Shaping a nanobody against a DUF1048 protein

The target is a DUF1048 domain-containing protein from Actinomycetes, and the sequence here may be just one domain of it. The site is a mostly helical surface, with a few loop residues, that mixes charged and hydrophobic side chains.

Target sequence: MFVTDMIEQKKHFKRYKARKEQLPKPYRKVMDAVERYFWNFASAKGDSVLRLLDDTLDLMEQAAADSTAIRDIVGDDPVEFAEELMRNYPETLWIDKERERLTKTINGIAGDHDDRGPAAR

The binder is a 125-residue nanobody that starts without a reliably modelled position on the target.

Starting nanobody: QVQLVESGGGSVQAGGSLRLSCAASGYTLFIYAMGWFRQAPGKEREGVAALNVDDGSTYYADSVKGRFTVSLDNAKNTVYLQMNSLKPEDTALYYCAAVLVAIDDPLDPESYDYWGQGTQVTVSA

Every structure and binding effect described here is computed, not measured. Residues are numbered sequentially along each chain, without an antibody numbering scheme. Each candidate edits the current lead, the best design so far, and is compared with it.

1. Q: What does Y32T do in the nanobody's CDR1, where the tyrosine has no dependable contacts to go on?

A: The modelled interaction gets much stronger, and this candidate becomes the current lead. The nanobody settles into place, with T32 hydrogen bonding to the target's K17. A small hydroxyl-bearing side chain probably reaches the lysine without the crowding of a ring.

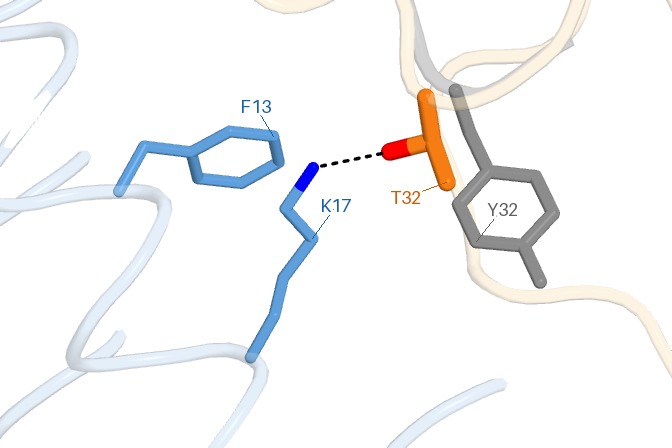
Y32T beside target F13 and K17, with the old side chain in gray, the new one in orange and target residues in blue. In every panel, a dashed line is a polar contact in that particular model; the discussion ignores those that don't recur across predictions.

2. Q: F30 in CDR1 rests against the target's F13, W39, G46 and L50. How does F30L fare?

A: It is predicted to be very harmful, so F30 stays. The model can no longer place the nanobody with confidence. Leucine is hydrophobic too, but this patch seems to need phenylalanine's broad, flat ring.

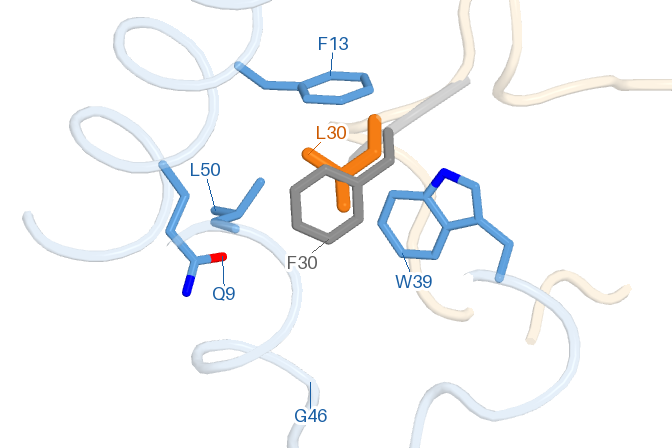
F30L with target Q9, F13, W39, G46 and L50.

3. Q: L100 in CDR3 lies against the target's W39. What happens with L100T?

A: The modelled interaction weakens sharply, and the edit is dropped. Again no dependable binding position emerges. Threonine is likely too short and polar to cover the tryptophan.

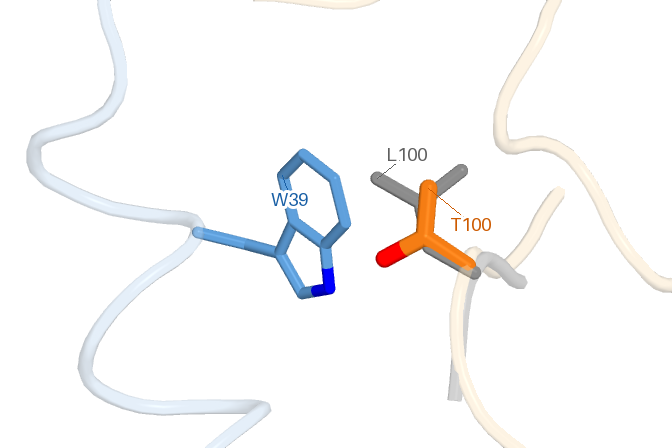
L100T with target W39.

4. Q: And T32W, which replaces the nanobody's hydrogen-bonding partner for target K17?

A: The prediction is a large loss, so T32 remains. The nanobody's placement turns uncertain, as it was with tyrosine here, suggesting that big rings fit poorly.

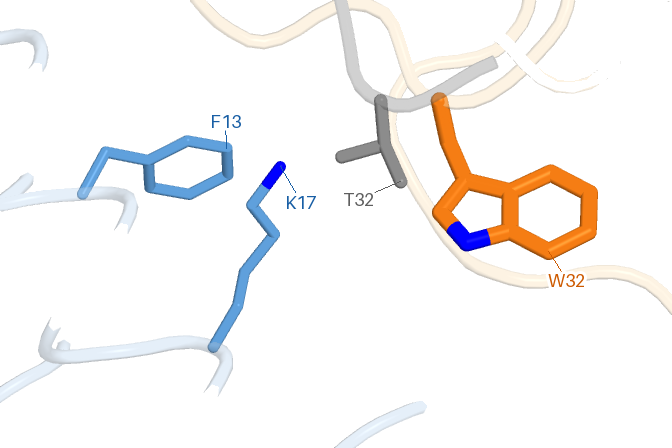
T32W near target F13 and K17.

5. Q: In CDR3, L100 touches the target's W39, while A102 only grazes its K20 and D32. What comes of L100F with A102Q?

A: The pair is predicted to be helpful, and both edits join the current lead. F100 still lies against W39, while Q102 contacts target K17 and E21 and hydrogen bonds to K20 and E21. Elsewhere, nanobody D104 gains a salt bridge to target R28, and nanobody Y27 loses its packing and backbone hydrogen bond with target A42. Broader cover for the tryptophan or longer polar reach could explain the gain, but neither edit is tested alone.

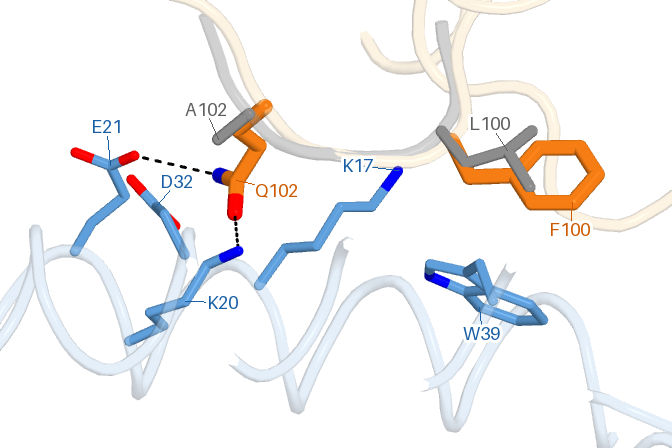
L100F and A102Q with target K17, K20, E21, D32 and W39.

6. Q: L29 in CDR1 sits against the target's M6, Q9 and K10. What is the effect of L29Q?

A: The modelled interaction gets stronger, and Q29 is carried forward. It keeps contact with M6 and K10 and hydrogen bonds to Q9, so an amide plausibly suits this partly polar spot. The gain comes despite nanobody D54 losing contact with target K14, and D104 losing its bridge to target R28.

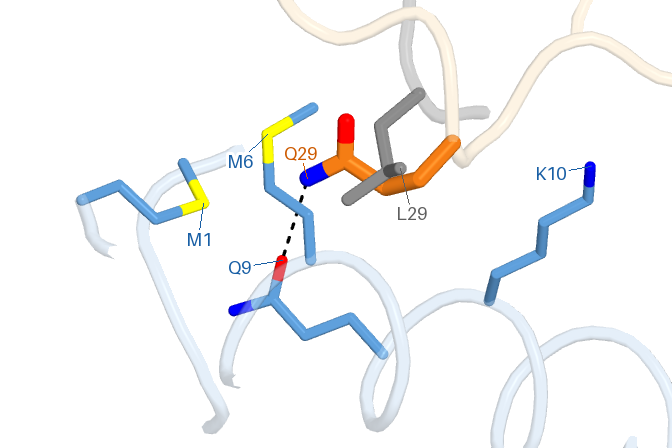
L29Q with target M1, M6, Q9 and K10.

7. Q: T32 still hydrogen bonds to target K17. What does T32Y, restoring the original residue, do in this setting?

A: It is predicted to be strongly harmful and is discarded. Y32 hardly reaches K17, and nanobody Q102 loses its contact with K17 and its hydrogen bond to target K20. Tyrosine's hydroxyl apparently sits too far out to substitute for threonine's.

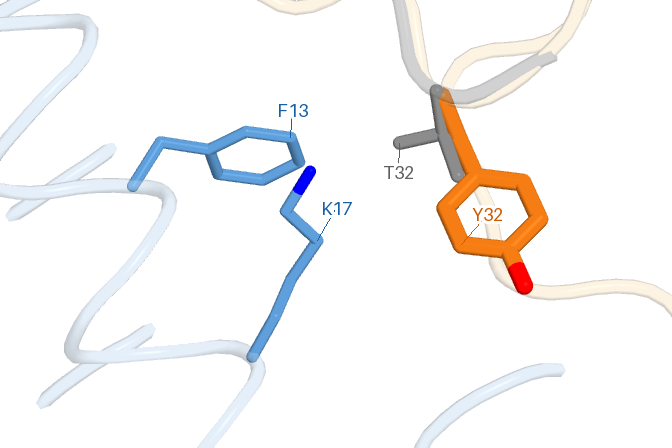
T32Y near target F13 and K17.

8. Q: T28 in CDR1 just brushes the target's M6. Does T28F change anything?

A: The edit is predicted to be harmless but brings no gain, so T28 stays. F28 does settle against M6, but this extra contact, perhaps peripheral, seems to count for little.

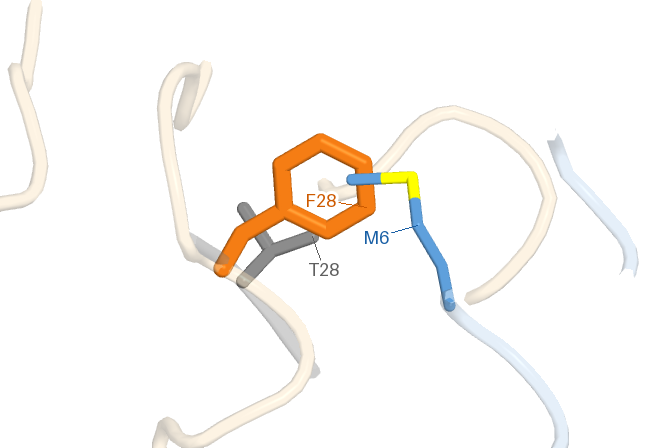
T28F with target M6.

9. Q: D54 in CDR2 forms a salt bridge with target K17. How does D54E compare?

A: The modelled interaction gets weaker, and D54 is retained. E54 keeps the salt bridge and also leans on K17, so the contacts do not explain the loss. The longer, more flexible side chain may cost more to hold in place.

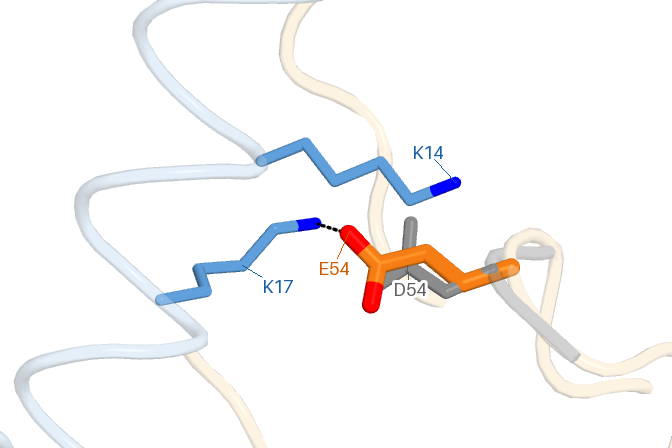
D54E with target K14 and K17.

10. Q: D104 in CDR3 makes a salt bridge with the target's K29. What follows from D104E?

A: Predicted binding is about the same, and the current lead stands. E104 only skims target K25 and K29, which suggests the bridge is dispensable.

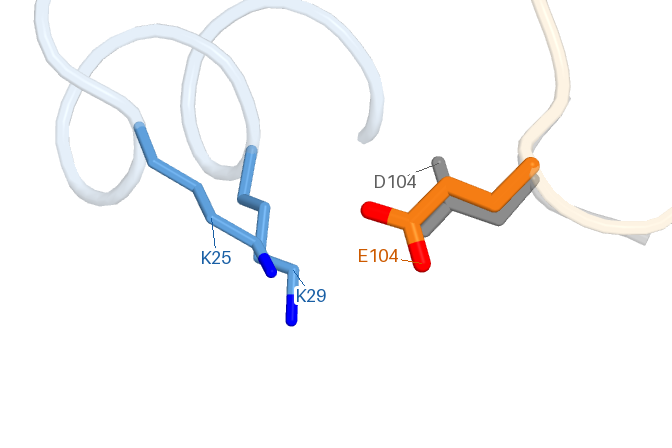
D104E with target K25 and K29.

11. Q: What about D104Y, which removes the charge that pairs with target K29?

A: This too is predicted to be harmless, with no advantage, and D104 stays. Y104 hydrogen bonds to target E21 and R28. Nanobody D54 regains contact with target K14, while Q102 loses its hold on target K17 and K20. Position 104 appears tolerant, though gains and losses may cancel.

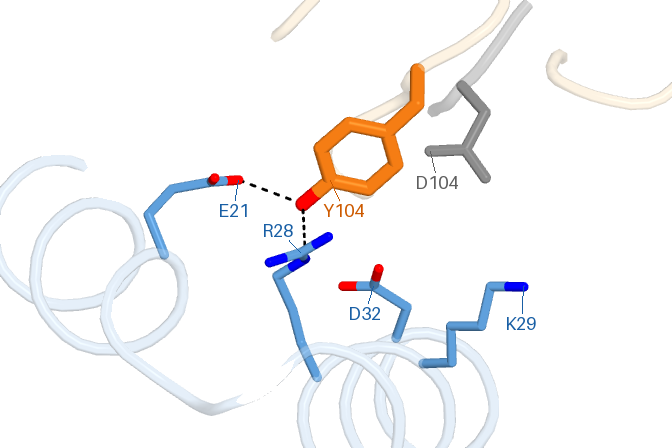
D104Y with target E21, R28, K29 and D32.

12. Q: Nanobody T32 hydrogen bonds to target K17, while Q102 touches K17 and hydrogen bonds to target K20 and E21. What do T32Y and Q102S do together?

A: The modelled interaction gets far weaker, and neither is kept. Y32 scarcely meets K17, and S102 only grazes target K20, E21 and D32, although nanobody Y27 gains a hydrogen bond to the backbone of target G46. T32Y is the likelier cause, given its large effect alone.

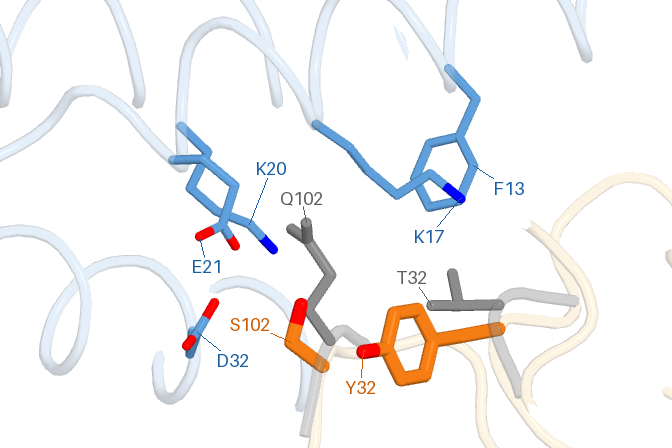
T32Y and Q102S with target F13, K17, K20, E21 and D32.

13. Q: V101 in CDR3 nestles against the target's D32, E35 and R36. How does V101R turn out?

A: It is predicted to be very harmful, so valine remains. R101 presses against R36 and pairs with neither acidic residue. Repulsion between the arginines is the likely problem, perhaps along with bulk.

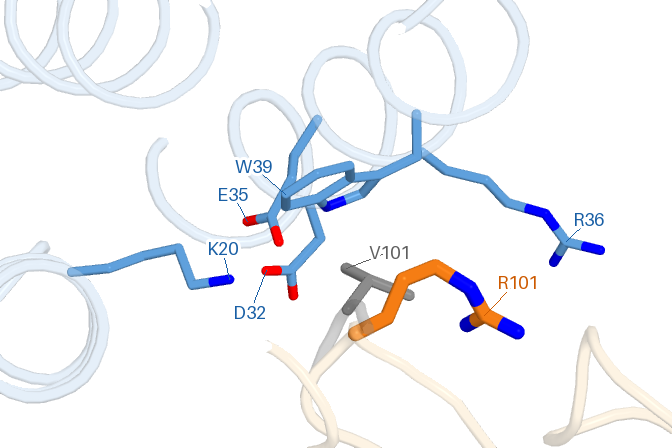
V101R with target K20, D32, E35, R36 and W39.

14. Q: G26 in CDR1 lightly touches target M6, and Y112 in CDR3 lightly touches target R36. What is the result of G26A with Y112P?

A: Predicted binding falls steeply, and both edits are dropped. Neither new residue keeps a steady target contact. Nanobody Y27 regains contact with target A42, while Q102 lets go of target K17 and K20. These shifts hardly explain so large a loss. Replacing glycine or introducing proline restricts the backbone, so either edit might distort its loop.

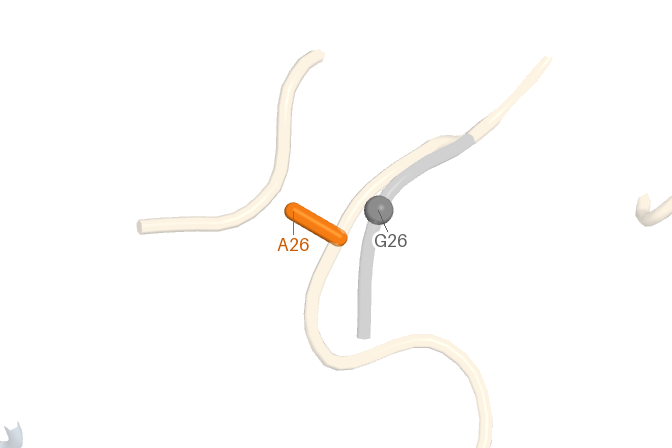
G26A, with no target residue close enough to be drawn.

15. Q: In CDR3, V99 skims target R36, while Q102 contacts target K17, K20 and E21. What happens with V99T plus Q102S?

A: The modelled interaction is essentially unchanged, and the current lead stays. T99 still skims R36, and S102 merely brushes target D32. Nanobody Q1 picks up contacts with target S43 and A44, including a hydrogen bond to the A44 backbone. Q102's hydrogen bonds therefore look dispensable, unless these other changes compensate.

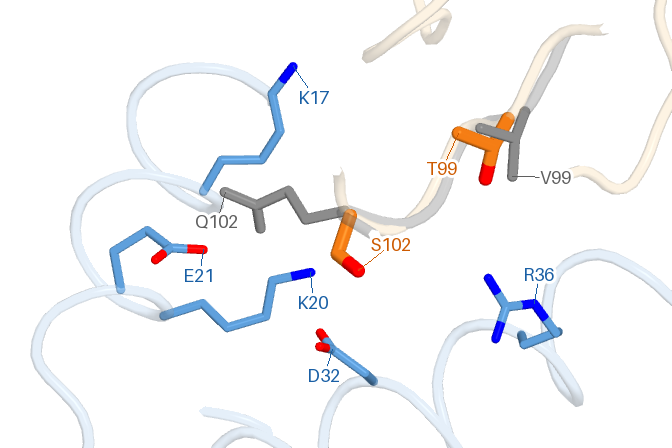
V99T and Q102S with target K17, K20, E21, D32 and R36.

The best design overall is candidate 6, carrying L29Q, Y32T, L100F and A102Q. Its interface is confidently modelled, and its predicted binding is far stronger than the starting design's.

Final nanobody: QVQLVESGGGSVQAGGSLRLSCAASGYTQFITAMGWFRQAPGKEREGVAALNVDDGSTYYADSVKGRFTVSLDNAKNTVYLQMNSLKPEDTALYYCAAVFVQIDDPLDPESYDYWGQGTQVTVSA

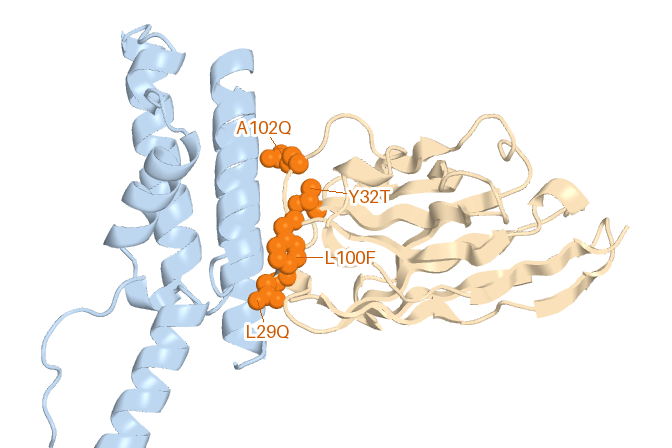
The final complex, with the target in pale blue, the nanobody in pale orange and side chains that differ from the start as orange spheres.

So what does this target want? The predictions favor hydrophobic cover around its W39: phenylalanine at nanobody position 30, which also meets target Q9, F13 and L50, and a large nonpolar residue at 100. At target K17, they favor short polar partners, the nanobody's T32 and D54. Glutamine suits nanobody position 29, opposite target Q9, and compact, uncharged valine suits 101, beside target R36.

That arginine also forms a salt bridge with nanobody D113 and backbone hydrogen bonds with E110 and S111, while nanobody Q1 and Y27 meet target A42 and A44, respectively. None of these nanobody positions is tested by an edit. Positions 28 and 104 look forgiving, as do 99 and 102, at least when changed together.

The predictions argue against large rings at nanobody position 32, leucine at 30, threonine at 100, glutamate at 54, arginine at 101, and G26A combined with Y112P.